The binder covered a patch of a bacterial nucleotidyltransferase domain-containing protein made mostly of loops. One loop offered leucine, tyrosine and proline side chains beside exposed backbone, and charged groups lay around it. The binder was a helical miniprotein of 70 residues.

Target sequence: MAEELTPTPASARHLTEVRRIVLAGLRGYRARLYLFGSWAKGTASRNSDIDVAVWPEEPIPRHVLSAIREALDESRVLYPVDLVDLSEAPARLRERVMREGRPWND

Starting binder: NPPMTEKEALRFVKRLLPAEYIRGELPEGVTIEEVLRALEQAREALEAVGQEDAAEMVRELERFWREQQQ

The predicted pose of the binder on its target:
């Protein structure tokens, strides 16, 4: 059974870096940002993906999200990051984020 | 030859470590020994450029995968 992980200092710094990169890429656009999934629930193992959801409050050009994904790929963050645009997501995923998510831009 | 830059090392590491290795999932046709060899190369590259946060994560992955050999 995989060991349950309380975030280490290194894991916490990686979460902070993901948040910084995504917020920087969304600068100038109104959107709600959430961490969700195992990291938000506190059940993440050391090997869990970082699940991030964006809920735009205005149209966001596709290239903005692509640039964020590229910045994450080039960063020091080794965890896979799943960046989801909730404006086009199924209702069940939006409901999951609202239930489990932690706001990252409050 | 000049050593890798930090950006070059990060790109090398991300190409060397598929997401499955990060997630602790063994791909078909890959041995744990092969995963550990890739992790060693990644750790050495990150240490050489002083990327300690990423190197620490790789060291944790090395411990995880060694435990899977038991």
């Amino acid at each position: 059974m995989a060991e349950e992980l309380t975030p280490t200092p290194a894991s916490a710094r990686h979460l902070t870096e993901v948040r910084r990169i995504v917020l920087a890429g969304l600068r100038g656009y109104r959107a709600r940002l959430y961490l969700f999934g195992s990291w938000a629930k506190g059940t993440a193992s050391r090997n869990s993906d970082i699940d991030v959801a964006v809920w735009p409050e205005e149209p966001i050009p596709r290239h903005v999200l692509s640039a964020i994904r590229e910045a994450l790929d080039e960063s020091r963050v080794l965890y896979p990051v799943d960046l989801v645009d909730l404006s086009e997501a199924p209702a069940r995923l939006r409901e999951r984020v609202m239930r489990e998510g932690r706001p990252w831009n409050d | 030859n000049p050593p890798m830059t930090e950006k070059e090392a990060l790109r090398f590491v991300k190409r060397l470590l598929p997401a499955e290795y990060i997630r602790g999932e063994l791909p078909e046709g890959v041995t744990i020994e092969e995963v550990l060899r890739a992790l060693e190369q990644a750790r050495e590259a990150l240490e050489a450029v002083g990327q300690e946060d990423a190197a620490e994560m790789v060291r944790e992955l090395e411990r995880f995968w060694r435990e899977q050999q038991q």

Every structure, and every verdict on whether a change helped, hurt or preserved binding, came from computation rather than experiment. Each round altered the template, meaning the best design so far. Residues belong to the binder unless assigned to the target.

## Round 1: Positions 22 and 23

Isoleucine 22 was changed to valine and arginine 23 to histidine. In helix 2, Ile22 had rested on target Pro80, while Arg23 formed a salt bridge with target Asp49. Predicted binding was greatly reduced, and no reliable complex emerged. Losing the charge pair was a plausible cause, but the changes were not separated here.

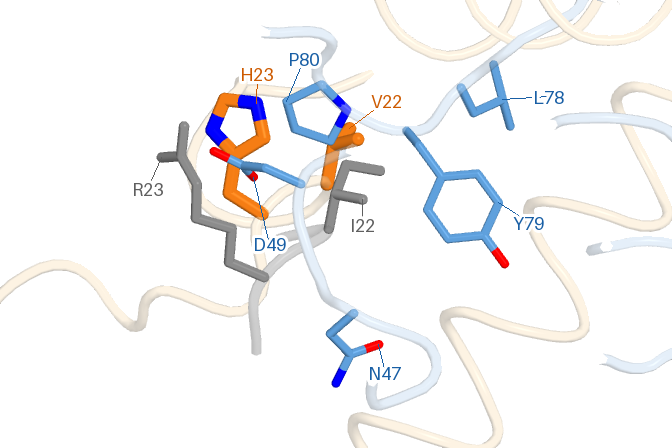
Isoleucine 22 to valine and arginine 23 to histidine, overlaid on the template's pose, with old side chains gray, new ones orange, and target residues including Asp49 and Pro80 blue. Only one of the repeated predictions is pictured each time, with dashes for its possible hydrogen bonds; the description keeps to bonds found in a majority of the models.

## Round 2: Positions 56 and 64

Helix 4 received two changes, glutamate 56 to lysine and phenylalanine 64 to tyrosine. Glu56 had touched target Ala10 and paired with target Arg13; Phe64 only grazed target Asn47. The variant scored far below the template and could not be placed with confidence. Lysine probably repelled the target arginine, although tyrosine may have contributed.

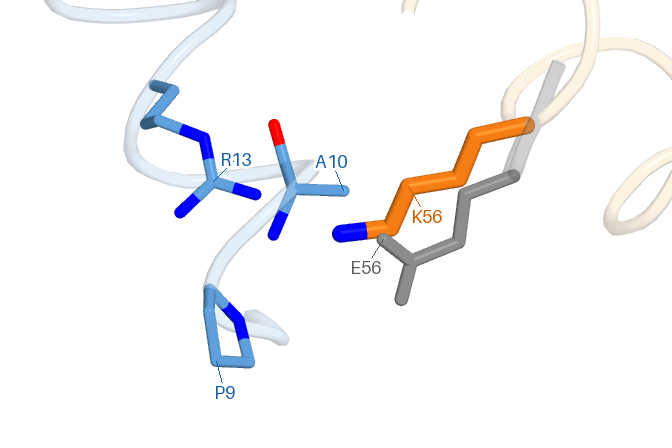
Glutamate 56 to lysine, overlaid on the template's pose near target Ala10 and Arg13.

## Round 3: Position 22

Isoleucine 22, the neighbor of target Pro80, became phenylalanine. This was predicted to impair binding. The ring reached target Leu78 as well as Pro80, so the contacts alone did not explain the decline.

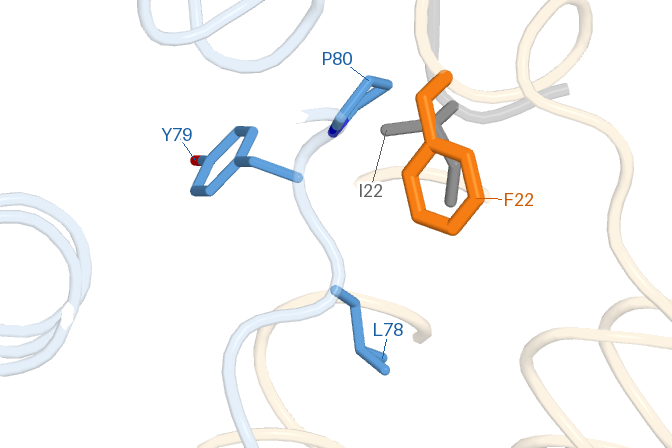
Isoleucine 22 to phenylalanine, with target Leu78, Tyr79 and Pro80.

## Round 4: Position 11

Arginine 11, a helix 1 residue without a stable target contact, was changed to alanine. Predicted binding was essentially unchanged, and the template was kept. Alanine found no partner either, suggesting that this side chain mattered little.

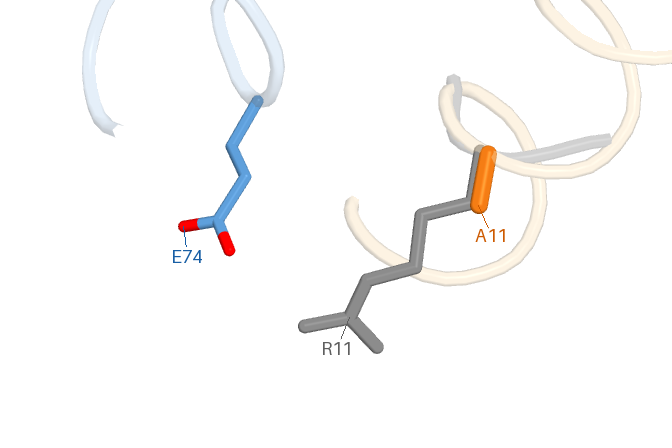
Arginine 11 to alanine, near target Glu74.

## Round 5: Position 51

Glutamine 51, a loop residue lying against target Arg76, became methionine. The design scored below the template. Methionine kept that contact and Ala19 reached target Pro80, but Asp53 lost its salt bridge to target Arg76 and its packing against target Arg13, and Glu56 left target Ala10. The change may have displaced the start of helix 4.

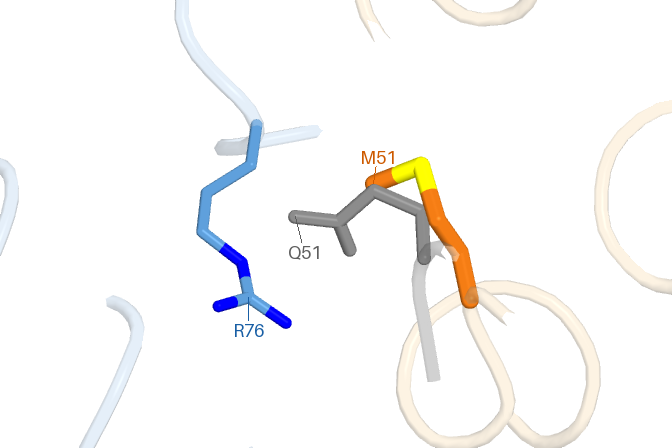
Glutamine 51 to methionine, beside target Arg76.

## Round 6: Position 61

Leucine 61 in helix 4, which only brushed target Asn47, was changed to glutamine. Predicted binding improved, and this design became the template. Gln61 formed hydrogen bonds with target Asn47 and the backbone of target Arg46. Backbone hydrogen bonds also joined Ile22 to target Asn47 and Asp53 to target His14, while Phe64 settled against target Asn47. An amide probably suited this polar loop better than a hydrocarbon.

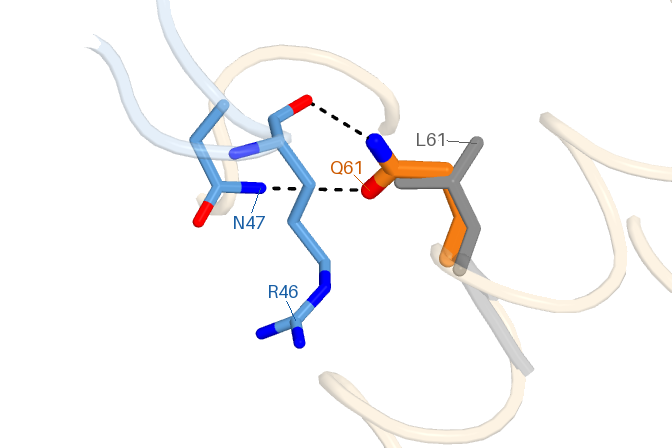
Leucine 61 to glutamine, with target Arg46 and Asn47.

## Round 7: Positions 14 and 51

Lysine 14 and glutamine 51 were both changed to glutamate. From helix 1, Lys14 had hydrogen-bonded to the backbone of target Leu72, Asp73, Ser75 and Val77 and lain against target Asp73 and Leu78. Gln51 had touched target Arg76. The pair scored far below the template, with no dependable binding arrangement. Backbone carbonyls at the end of a helix favor a positive hydrogen-bond donor, making Glu14 the likelier, though unproven, cause.

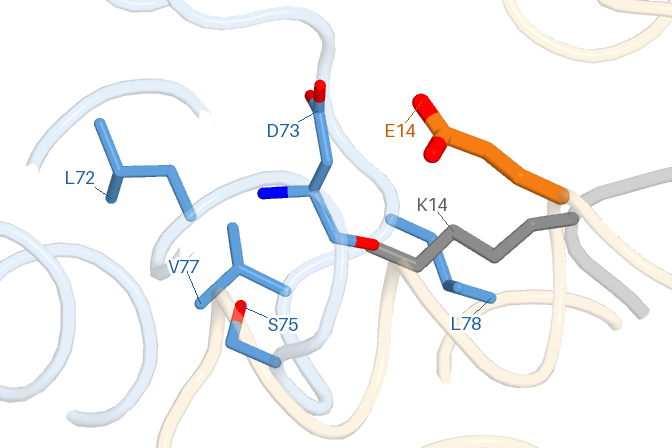
Lysine 14 to glutamate, overlaid on the template's pose beside target Leu72, Asp73, Ser75 and Val77.

## Round 8: Position 11

Arginine 11, which in this template paired with target Glu74, became asparagine. The variant scored about level with the template and was not adopted. Asn11 had no lasting contact, while Glu67 gained a salt bridge to target Arg46. As with alanine, the arginine appeared dispensable.

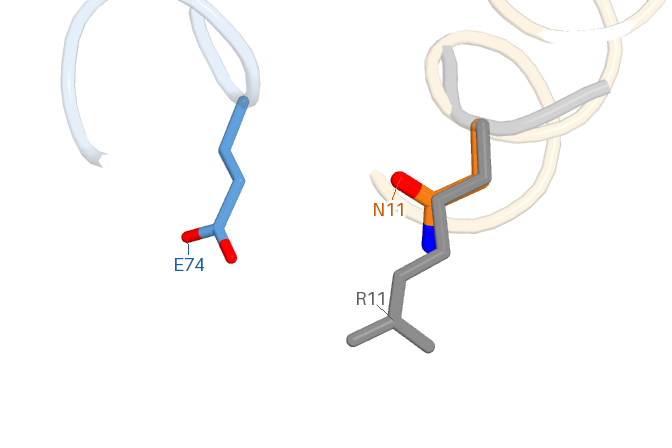
Arginine 11 to asparagine, near target Glu74.

## Round 9: Position 22

Isoleucine 22 was changed to methionine. It had touched target Pro80 and shared a backbone hydrogen bond with target Asn47. Predicted binding was sharply reduced. Methionine gave up those contacts for target Leu78 and Tyr79, and Met57 reached target Val77. Taken with the phenylalanine result, this suggested that compact, branched isoleucine fitted better than longer side chains.

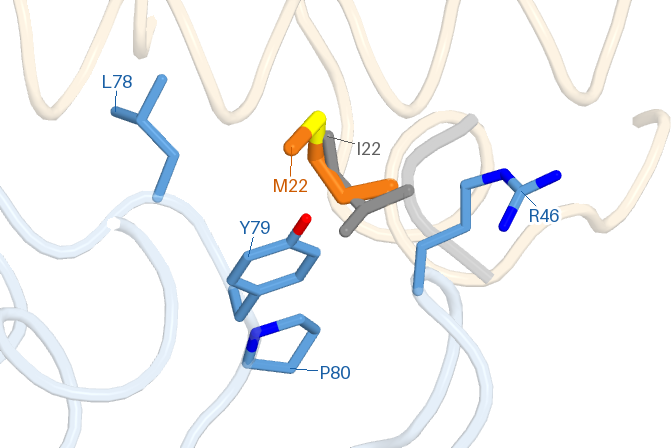
Isoleucine 22 to methionine, with target Arg46, Leu78, Tyr79 and Pro80.

## Round 10: Positions 39 and 51

This round changed leucine 39 to alanine and glutamine 51 to valine. Leu39, in helix 3, had no persistent target contact, whereas Gln51 lay against target Arg76. The design scored above the template and replaced it. Ala39 stayed clear of the target and Val51 kept the glutamine's contact. New salt bridges linked Glu6 to target Arg76 and Glu60 to target Arg46, and Ala19 met target Pro80. Valine may have seated the loop better than glutamine or methionine, but neither change could be credited alone.

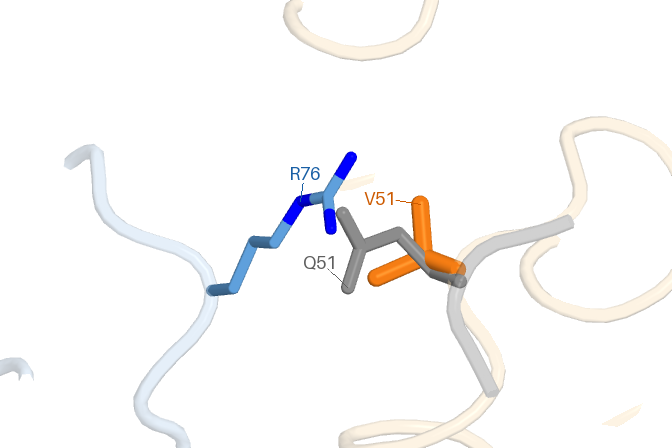
Glutamine 51 to valine, beside target Arg76.

## Round 11: Position 14

Lysine 14, the donor to the backbone of target Leu72, Asp73, Ser75 and Val77, became arginine. The change was predicted to improve binding and was carried forward. Arg14 preserved all the lysine's contacts, and Ile22 now also touched target Leu78. The broad guanidinium group perhaps met the same carbonyls with better geometry.

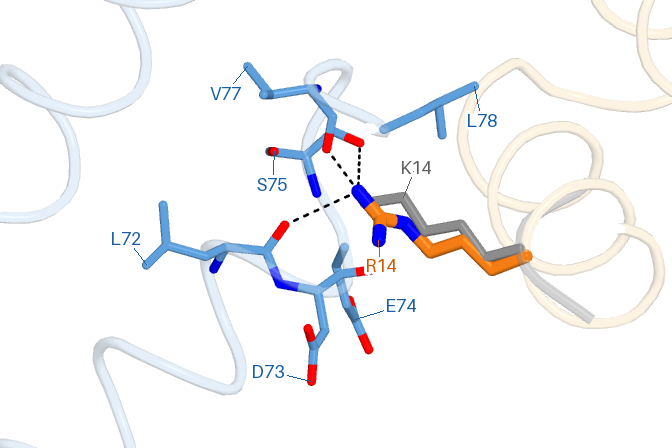
Lysine 14 to arginine, with target Leu72, Asp73, Ser75, Val77 and Leu78.

## Round 12: Positions 23 and 57

Arginine 23 was changed to lysine and methionine 57 to phenylalanine. Arg23 had engaged target Asp49 and Pro80, and Met57, in helix 4, had covered target Leu78 and Tyr79. The result scored far below the template. Both replacements kept those partners, but Ile22 lost target Leu78 and Asp53 lost target Arg13. A rigid ring or a shorter cation could have shifted the binder; their effects were not distinguished.

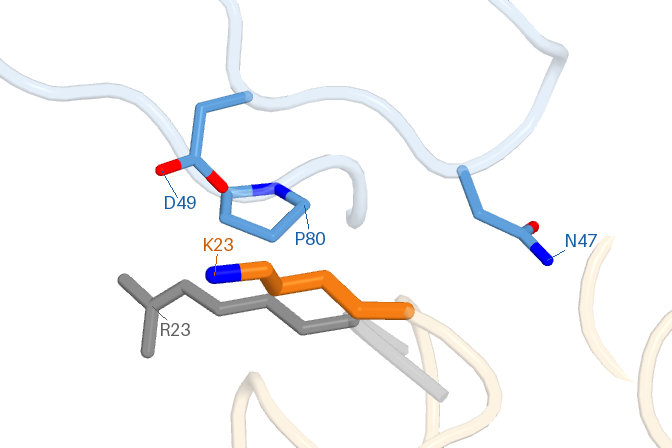
Arginine 23 to lysine, with target Asn47, Asp49 and Pro80.

## Round 13: Position 10

Leucine 10, which rested on target Arg76 from helix 1, became tyrosine. A large reduction in predicted binding followed. Tyrosine touched target Arg76 and Leu78, but Ile22 and Ala54 parted from that leucine and Val51 from that arginine. The bulkier ring seemed to crowd out other packing.

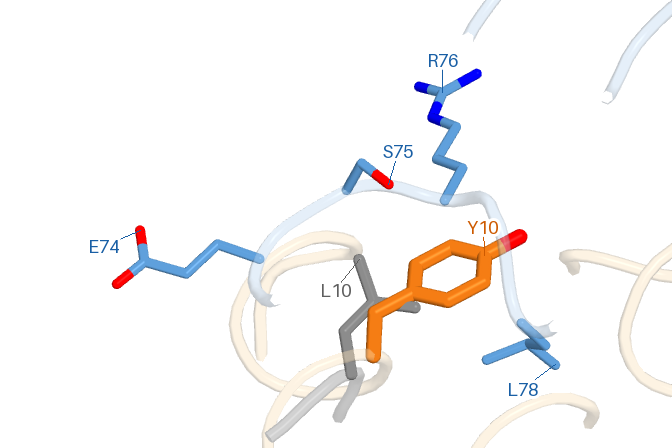
Leucine 10 to tyrosine, with target Arg76 and Leu78.

## Round 14: Positions 10 and 64

Leucine 10 was changed to alanine and phenylalanine 64 to methionine. Leu10 had contacted target Arg76, and Phe64 target Arg46 and Asn47. Together they were predicted to impair binding severely, and no convincing complex was obtained. Packing may have weakened at both sites, though either change could have sufficed.

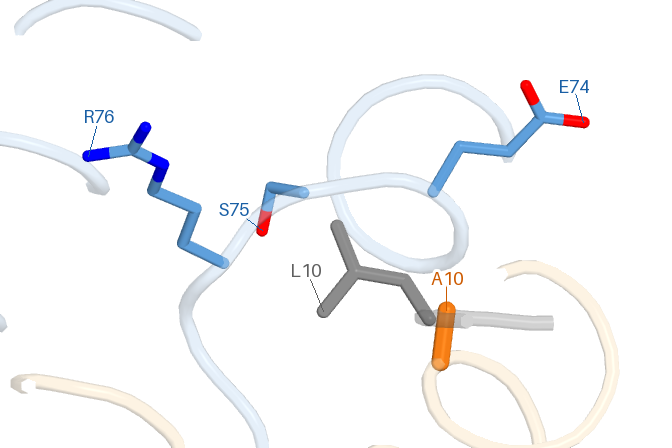
Leucine 10 to alanine, overlaid on the template's pose near target Glu74, Ser75 and Arg76.

## Round 15: Position 23

Arginine 23, paired with target Asp49 and lying on target Pro80, was changed to histidine alone. The variant scored far below the template, and its placement was uncertain. Histidine, shorter and mostly uncharged, probably could not sustain the salt bridge, which might also have explained round 1.

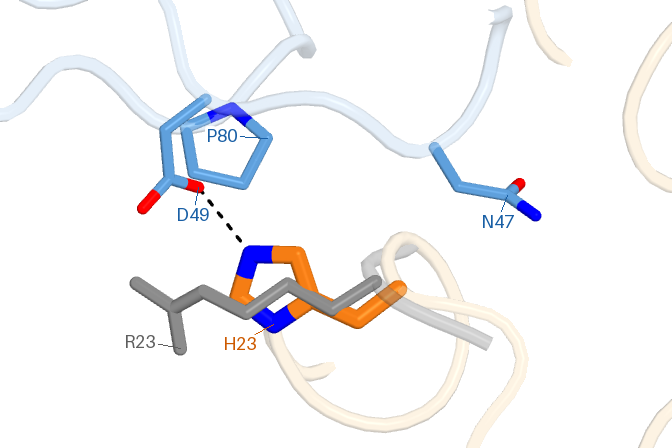
Arginine 23 to histidine, with target Asn47, Asp49 and Pro80.

## Round 16: Positions 54 and 63

In helix 4, alanine 54 became serine and arginine 63 became glutamate. Ala54 had touched target Leu78, and Arg63 had sat near the like charge of target Arg46. Predicted binding was about unchanged, so the template stayed. Serine kept the packing and added a hydrogen bond to the backbone of target Arg76, while Glu63 scarcely reached target Arg46. These seemingly favorable adjustments did not explain the flat result.

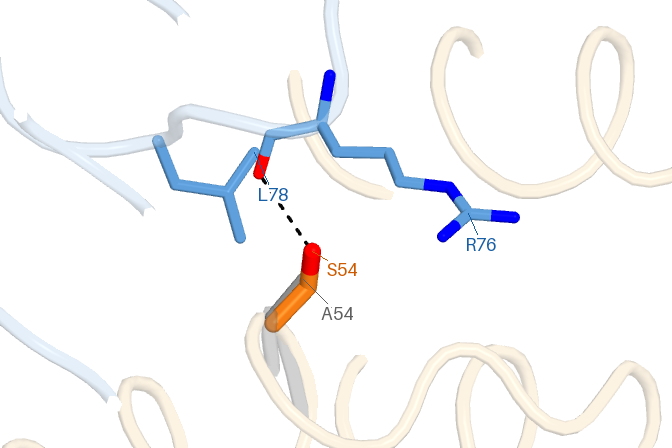
Alanine 54 to serine, with target Arg76 and Leu78.

## Round 17: Positions 14 and 53

Arginine 14 and aspartate 53 were both changed to tyrosine. Arg14 had held the backbone around target Asp73, and Asp53 had formed a salt bridge with target Arg13. Predicted binding was greatly reduced, leaving no trustworthy model of the complex. Neutral rings presumably replaced these charged interactions poorly, though the share of each was unknown.

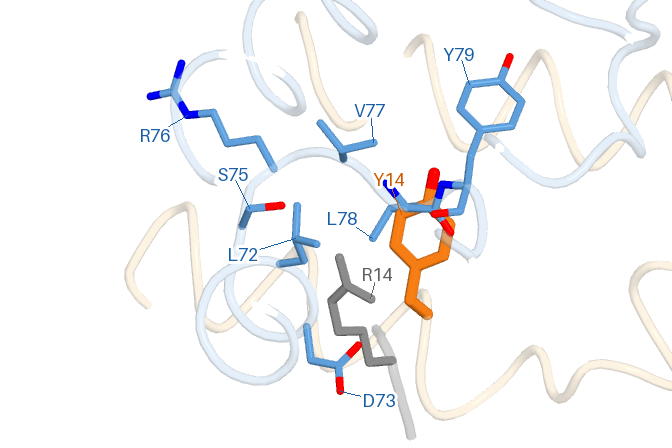
Arginine 14 to tyrosine, overlaid on the template's pose beside target Leu72, Asp73, Ser75 and Val77.

## What the target favored

The best design came from round 11 and scored far above the start. It combined lysine 14 to arginine, leucine 39 to alanine, glutamine 51 to valine and leucine 61 to glutamine, and its interface was predicted with confidence.

Final binder: NPPMTEKEALRFVRRLLPAEYIRGELPEGVTIEEVLRAAEQAREALEAVGVEDAAEMVREQERFWREQQQ

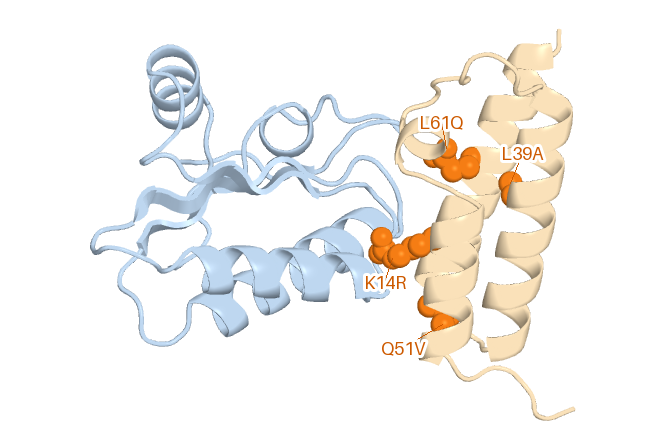
The final complex, with the target pale blue, the binder pale orange and side chains differing from the start as orange spheres.

The predictions favored a nonpolar center flanked by polar anchors. Val13, Ala19, Ile22, Ala54 and Met57 covered target Leu78, Tyr79 and Pro80, while the moderately sized aliphatic side chains of Leu10 and Val51 met target Arg76. The preferred anchors were arginine at position 14 for the target backbone, arginine at 23 for target Asp49, and glutamine at 61 for the backbone of target Arg46. Around them, Glu6, Asp53, Glu60 and Glu67 paired with target arginines, although none was tested alone. Position 11 was tolerant, as were 54 and 63 in the combination tried.

The predictions disfavored longer side chains at 22, methionine at 51, tyrosine at 10 and histidine at 23. Paired changes also argued, less directly, against removing the positive charge at 14, shrinking Leu10 or replacing the acids facing target Arg13. An added contact was no guarantee of better predicted binding, especially when it came at the expense of existing packing.